The target was the DUF6894 domain-containing protein of Sphingomonas sp. BK235.

Target sequence: MALRFFHLRGVDEVLDQTGCEVDGLDIVRSTALRAARDVMSGDVREGKLDLRLRIDVETQDGAVIYSLPFARAISLFKNAEAA

Starting antibody Fv, numbered sequentially along each chain: VH: EVKLEESGAELVRPGASVTLSCAASGYKFKNLIIHWVKQPPVGGLEWIGTLNARLSMTAYNQNFKGRATLTADKSSSTAYMELRSLTSEDSAVYYCTRIKEGKDPREYRAGLNYWGQGTSVTVSS VL: DIQMTQSPSSLSASLGGKVTITCQSSQDIGKSLGWYQHKPGKGPRLLIHYASTLQPDIPSRFSGSGSGRDYSFSISNLEPEDTATYYCLQGYSSEFTFGAGTKLELK

Here is the predicted structure of the unmutated complex.
């Protein structure tokens, strides 16, 4: 178990000022994925989806140990015929 | 301006459950993080737990683990605390509060700058 | 979890005087400590965060200092409105811990 901070970064910044205890890198990755998708779900309800954002996971010392861009947190399927 | 509005006073019986709410307004913050704090009639302040609503993550004081559940409704920016199996020792004022935003979370974690008005819970037979 | 030992439990002091309250943590908390004022019928009020950083609307007669495990909070030029209970809060670990509190009364 280690205290990890899940920050929203990119064209906007919302810092996780509380953190949470997570156990291992697999849990870090799944937590970051859930966090990114949770943000995107809320934003989609407001009619927006900004893939320039990411989740940065930091240790207590401020070292970034994992970074998940929003573009890698979802799959986009588009009609290619419009191109 | 951020405001935290808590639900009204509760009178409940021992063994029952109660759910308290904390509505956040002033939508300047994208990361809803709410702490809950107990003020008993005798004794000092006690931290209960924290909910990070966007991440769906919680942390609890061990004294409340298994009896307290923190949740939120993001569409209404409302946080909830359910306390179960109430006893007279749970009679208290309960506050919701949140950390002041800043650039370095290590500097601001103990900076609970926005407080609700408190909800009185009375547990009696 | 981190234990916070706050001293004294109560104080009685004269107007215009100075008081000092201490908190000692069971381990190094890296200045992750806030000081709070709590008056009956009101919610707690943050006075100081990061051990020594005064909130913008708080008078400079309030001060905090310390590092590691040992932290101090002082009020100088005491005024009647300073009657309250004061708490420290550590925010270093995942479980936050208040000190037991210090009741301050003015005469």
């Amino acid at each position: 178990m280690a205290l990890r901070f899940f920050h929203l970064r990119g064209v906007d910044e919302v810092l996780d000022q509380t953190g949470c205890e997570v156990d291992g890198l697999d849990i870090v990755r799944s937590t970051a994925l859930r966090a990114a998708r949770d943000v995107m779900s809320g934003d989609v309800r407001e009619g927006k989806l900004d893939l320039r954002l990411r989740i940065d996971v930091e240790t207590q010392d401020g070292a970034v140990i994992y970074s998940l861009p929003f573009a890698r947190a979802i799959s986009l399927f588009k009609n290619a015929e419009a191109a | 301006e951020v405001k935290l509005e808590e639900s009204g006073a509760e009178l409940v019986r021992p063994g029952a459950s109660v759910t308290l709410s904390c509505a956040a307004s002033g939508y300047k913050f994208k990361n809803l993080i709410i702490h809950w704090v107990k003020q008993p009639p005798v004794g000092g302040l006690e931290w209960i737990g924290t909910l990070n609503a966007r991440l769906s993550m919680t942390a609890y004081n061990q004294n409340f683990k298994g009896r307290a559940t923190l949740t939120a409704d993001k569409s209404s920016s409302t946080a909830y605390m359910e306390l179960r199996s109430l006893t007279s020792e749970d009679s208290a004022v309960y506050y919701c509060t949140r950390i002041k935003e800043g650039k370095d979370p290590r500097e601001y974690r103990a900076g609970l700058n926005y407080w609700g008005q408190g909800t009185s819970v009375t547990v009696s037979s | 979890d981190i234990q916070m030992t706050q001293s004294p439990s109560s104080l009685s002091a004269s107007l215009g005087g100075k008081v000092t309250i201490t908190c000692q943590s069971s381990q190094d908390i890296g200045k992750s400590l806030g000081w709070y004022q709590h008056k009956p019928g009101k919610g707690p009020r943050l006075l100081i965060h990061y051990a020594s950083t005064l909130q913008p609307d708080i008078p400079s007669r309030f001060s905090g200092s310390g590092s590691g495990r040992d932290y101090s909070f002082s009020i100088s030029n005491l005024e009647p409105e300073d009657t309250a209970t004061y708490y420290c809060l550590q925010g270093y670990s995942s479980e936050f811990t208040f000190g037991a509190g210090t009741k301050l009364e003015l005469k």

All structures and binding changes described here were computed predictions rather than measurements.

## Mutant 1

Computationally, the binder carrying heavy-chain I99V bound comparably to the baseline, the starting design. In CDR-H3, isoleucine had rested against target Q17 and T18, whereas the shorter valine reached only Q17. The T18 contact appeared dispensable, and the baseline was kept.

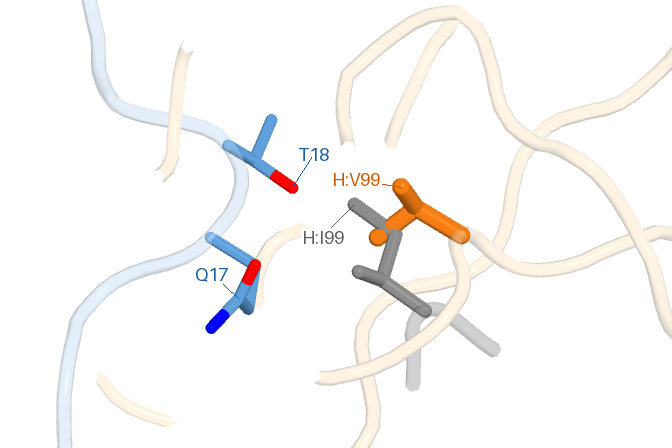
Heavy-chain I99V beside target Q17 and T18, with the old side chain gray, the new one orange and target residues blue. Throughout, dashed lines are the polar contacts of just the one model drawn; the text counts only contacts that most of the models share.

## Mutant 2

Put simply, heavy-chain L55K and P105Y were predicted to make the binder stick less tightly, and neither was kept. In CDR-H2, K55 hydrogen-bonded to the target F6 backbone but lacked leucine's bond to R34. In CDR-H3, Y105 added a bond to target E58, while neighboring R106 lost its bond to the target D61 backbone. The losses may have outweighed the gains.

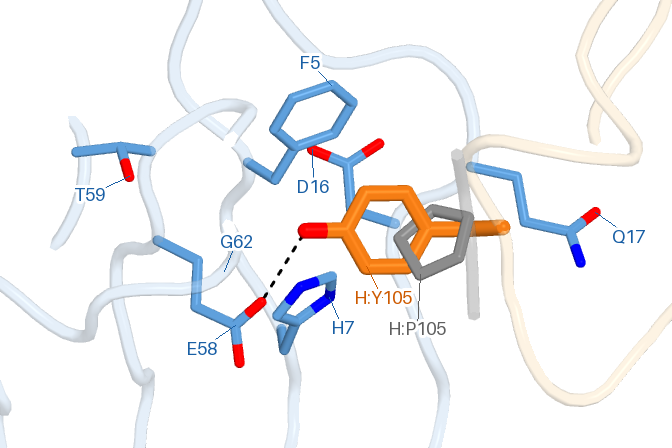
Heavy-chain P105Y near target F5, H7, Q17 and E58.

## Mutant 3

Swapped into the baseline, heavy-chain M57K and N113D boosted predicted binding, and both were carried forward. Methionine had lain against target F6, C20 and T31. Lysine instead formed a salt bridge with target D16 and a hydrogen bond to the G19 backbone. Position 113 made no steady contact either way, so the charge pairing was the likelier cause, although it was not isolated.

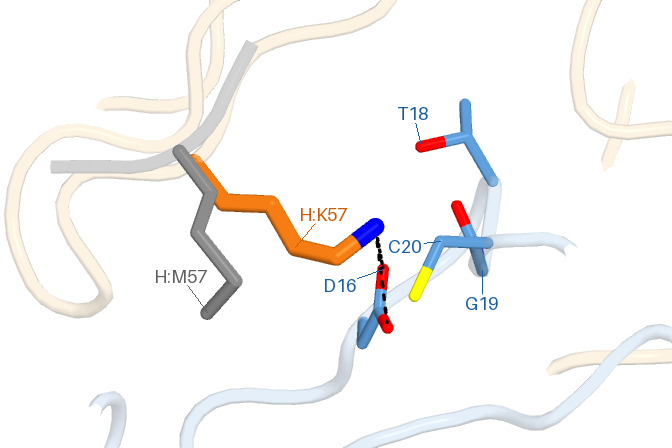
Heavy-chain M57K near target D16, T18, G19 and C20, with the old binder overlaid on the new pose.

## Mutant 4

The heavy-chain S56R mutant's predicted affinity rose above the baseline, which it replaced. Serine had made no lasting contact from CDR-H2, whereas arginine reached D38 on a target helix. A long, positive side chain plausibly suited this acidic surface, though no salt bridge was evident.

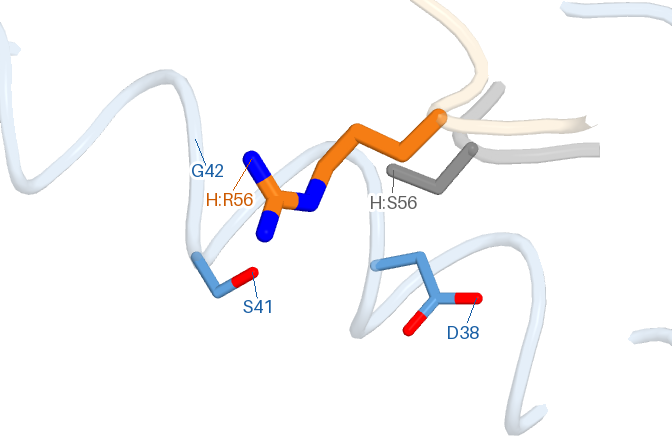
Heavy-chain S56R near target D38, S41 and G42.

## Mutant 5

Heavy-chain K57I with light-chain Y92L: likely a far poorer binder than the baseline, which was retained. Isoleucine could not reproduce lysine's salt bridge to target D16 or its hydrogen bonds to T18 and G19. In CDR-L3, leucine gave up tyrosine's hydrogen bonding to target Q60. Either loss of polar pairing could have contributed.

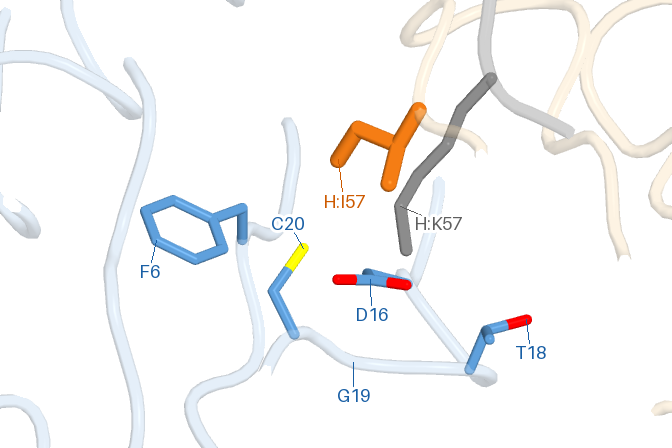
Heavy-chain K57I near target F6, D16, T18, G19 and C20.

## Mutant 6

Computationally, the binder carrying heavy-chain K30S, I33V and D113N with light-chain Y92G bound favorably compared with the baseline, and it became the new one. In CDR-H1, S30 removed a positive charge near target K48, V33 settled against target Q17, and the unedited N31 gained a hydrogen bond to target D12. Light-chain G92 kept the backbone bond to target Q60, suggesting that the tyrosine ring was unnecessary. Heavy-chain position 113 still made no steady contact. No edit could be credited individually.

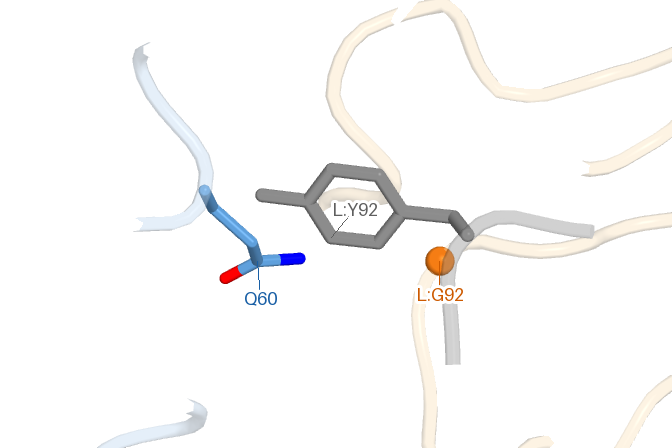
Light-chain Y92G beside target Q60.

## Mutant 7

Put simply, heavy-chain R54W, L55H, R56F and R106K were predicted to make the binder stick far less tightly, and all were discarded. W54 reached hydrophobic target residues, including F6 and I55, but forfeited arginine's salt bridges to D12 and D43. H55 hydrogen-bonded to target D16, F56 only grazed D38, and K106 lost the bond to D61. The binder shifted, suggesting that aromatic bulk was a poor substitute for charged anchors.

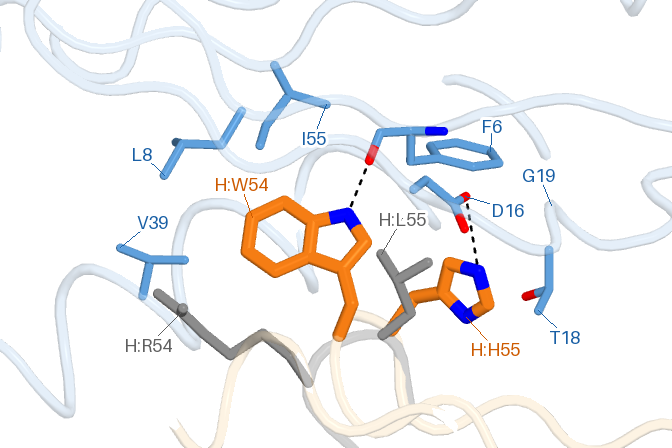
Heavy-chain R54W and L55H near target F6, L8, D16, V39 and I55, with the old binder overlaid on the new pose.

## Mutant 8

Swapped into the baseline, heavy-chain L55M and light-chain G92L, S94Y and F96N impaired predicted binding and were dropped. Heavy-chain M55 contacted target V39 rather than D16, and N52 lost its bond to the target L15 backbone. In the light chain, L92 traded the hydrogen bond to target Q60 for packing, Y94 gained a backbone bond with T18, and N96 made no steady contact. The added packing apparently did not compensate.

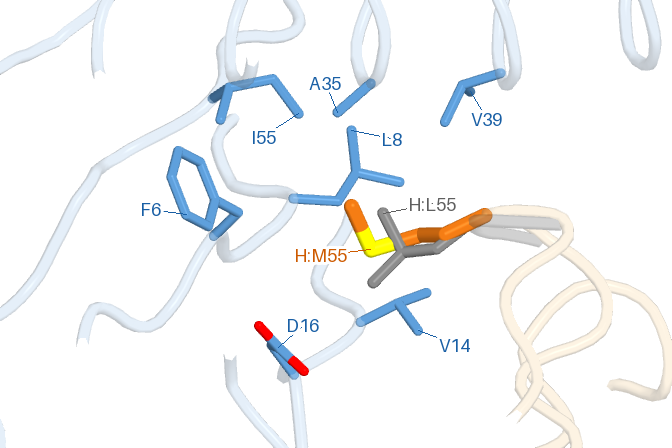
Heavy-chain L55M near target L8, D16 and V39.

## Mutant 9

The light-chain G30F mutant's predicted affinity stayed level with the baseline, which stood. Phenylalanine reached from CDR-L1 to target Q60 and D61, where glycine had made no steady contact. This polar loop may have offered little reward for a hydrophobic ring.

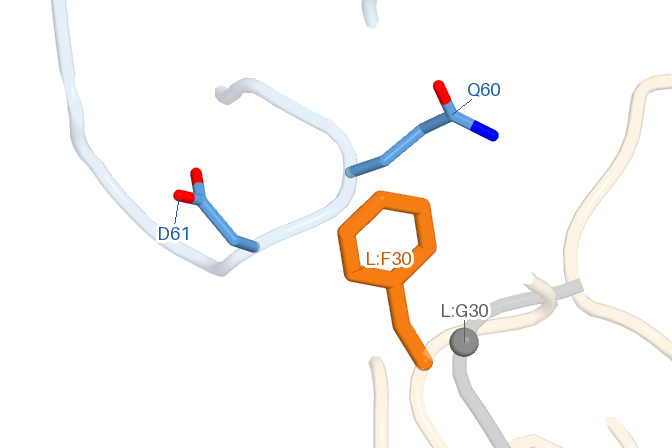
Light-chain G30F beside target Q60 and D61.

## Mutant 10

Heavy-chain T50S, G102T and P105K with light-chain S93T: likely on par with the baseline, and not adopted. Heavy-chain K105 gained a salt bridge to target E13 but lost proline's contact with H7, while S50 loosened from target T18 and T102 from L15. Light-chain T93 remained peripheral. These changes may have cancelled out.

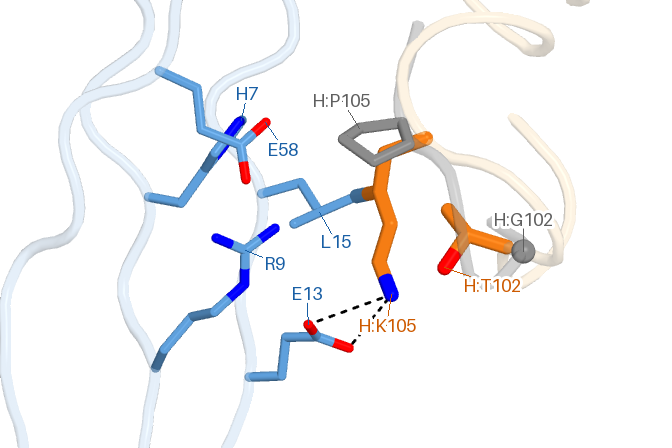
Heavy-chain P105K and G102T near target H7, E13 and L15.

## Mutant 11

Computationally, the binder carrying heavy-chain R54T, L55Y and R106T with light-chain S94E bound very unfavorably compared with the baseline, which remained. Heavy-chain Y55 hydrogen-bonded to the backbone of target F6 and L8, and light-chain E94 reached target C20 and E21. However, the short threonines lost the salt bridges to target D12 and D43 and the bond to D61, and the pose shifted. Losing those arginines again seemed costly.

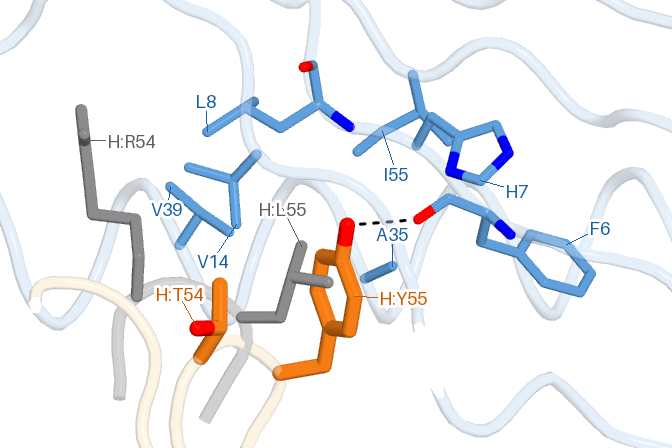
Heavy-chain L55Y and R54T near target F6, L8, V14, A35 and V39.

## Mutant 12

Put simply, heavy-chain H35R, R56K and R109A with light-chain S93T were predicted to make the binder stick far less tightly, and none was retained. Heavy-chain R35 lost histidine's hydrogen bond to target Q17, and A109 lost arginine's contact with target F5. K56 held target D38 and added a bond to S41, while light-chain T93 changed little. Disruption around target Q17 and F5 was thus the likelier explanation.

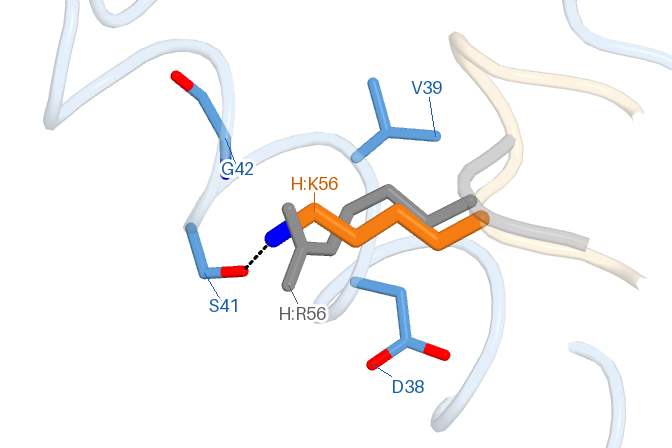
Heavy-chain R56K near target D38 and S41.

## Mutant 13

Swapped into the baseline, heavy-chain K57R, I99R and R106A with light-chain S93K impaired predicted binding and were set aside. Heavy-chain R57 preserved the salt bridge to target D16 but not the bond to T18, and A106 could not bond to D61. Heavy-chain R99 still met target Q17, and light-chain K93 only brushed the target. The missing hydrogen bonds may have accounted for the decline.

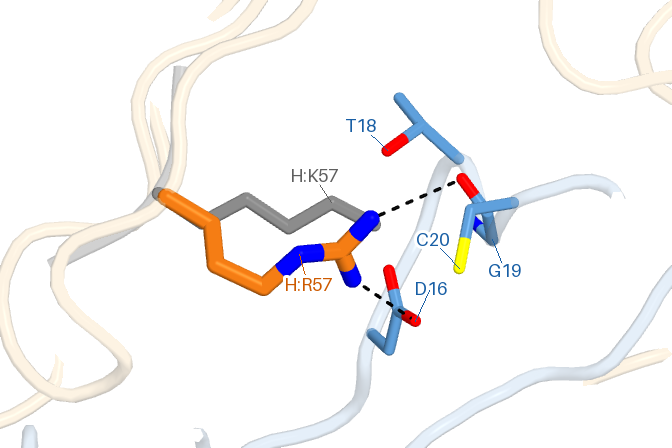
Heavy-chain K57R near target D16, T18 and G19.

## Mutant 14

The predicted affinity of the heavy-chain T50Y and L55V mutant sank far below the baseline, which was kept. Y50 added a bond to the target G19 backbone, while V55 left target D16 for F6, C20 and T31. The binder shifted, perhaps to accommodate the larger tyrosine, and CDR-H1 lost its hydrogen bonds to target D12 and Q17.

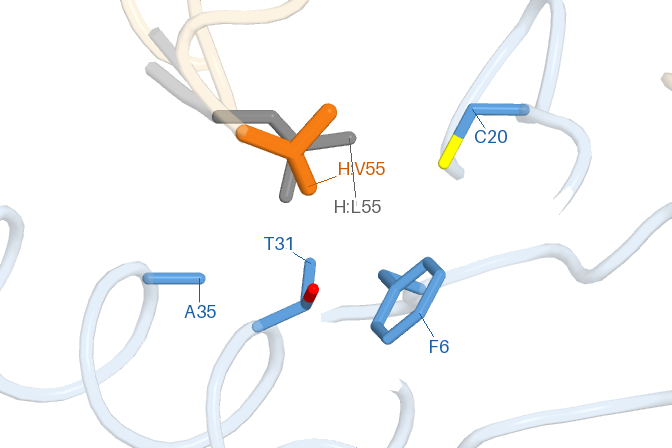
Heavy-chain L55V near target F6, C20 and T31, with the old binder overlaid on the new pose.

## Mutant 15

Heavy-chain I99V, revisited in this background: likely on par with the baseline, and not adopted. Valine only skimmed target Q17, and heavy-chain H35 lost its bond there. Heavy-chain R109 and light-chain F96 gained contact with that glutamine, possibly compensating.

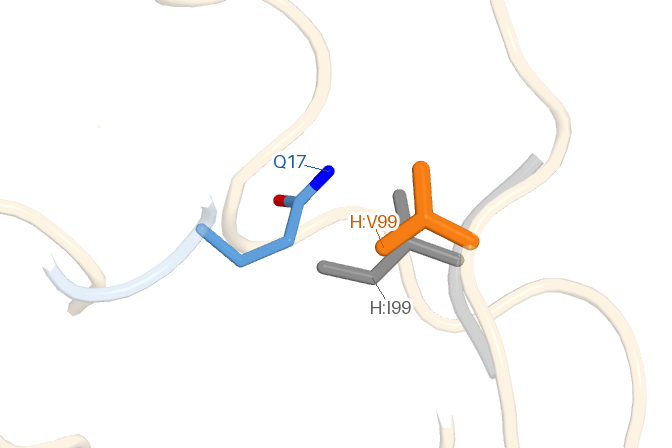
Heavy-chain I99V beside target Q17.

## What the predictions favored

Mutant 6 was the best design overall, with a confidently modelled interface and far better predicted binding than the start. It carried heavy-chain K30S, I33V, S56R and M57K with light-chain Y92G, heavy-chain position 113 having reverted to asparagine.

Final sequence: VH: EVKLEESGAELVRPGASVTLSCAASGYKFSNLVIHWVKQPPVGGLEWIGTLNARLRKTAYNQNFKGRATLTADKSSSTAYMELRSLTSEDSAVYYCTRIKEGKDPREYRAGLNYWGQGTSVTVSS VL: DIQMTQSPSSLSASLGGKVTITCQSSQDIGKSLGWYQHKPGKGPRLLIHYASTLQPDIPSRFSGSGSGRDYSFSISNLEPEDTATYYCLQGGSSEFTFGAGTKLELK

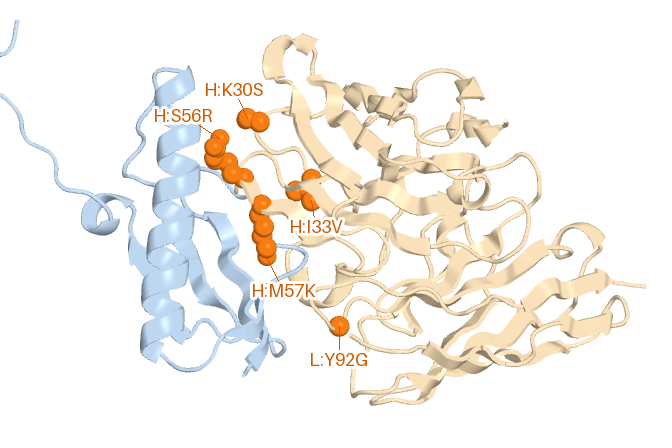
The final complex, with the target pale blue, the binder pale orange and side chains that differ from the start as orange spheres.

The predictions favored long, positive CDR-H2 side chains facing the target's acidic residues: heavy-chain R54 at D12 and D43, R56 at D38, and K57 at D16. Only the benefit of R56 was isolated. Along the target's D12–G19 loop, they favored hydrogen bonding from heavy-chain N31, H35, N52 and E101, with compact side chains at V33 and T50. Heavy-chain R109 covered target F5, while heavy-chain R106 and the backbone of light-chain G92 held target D61 and Q60, respectively.

The predictions disfavored trading these polar anchors for hydrophobic or shorter side chains. Every mutant that replaced heavy-chain R54, L55 or R106 fared worse, although always alongside other edits. The edits most to be avoided were combinations that gained local contacts while shifting CDR-H1 out of its hold on target D12 and Q17.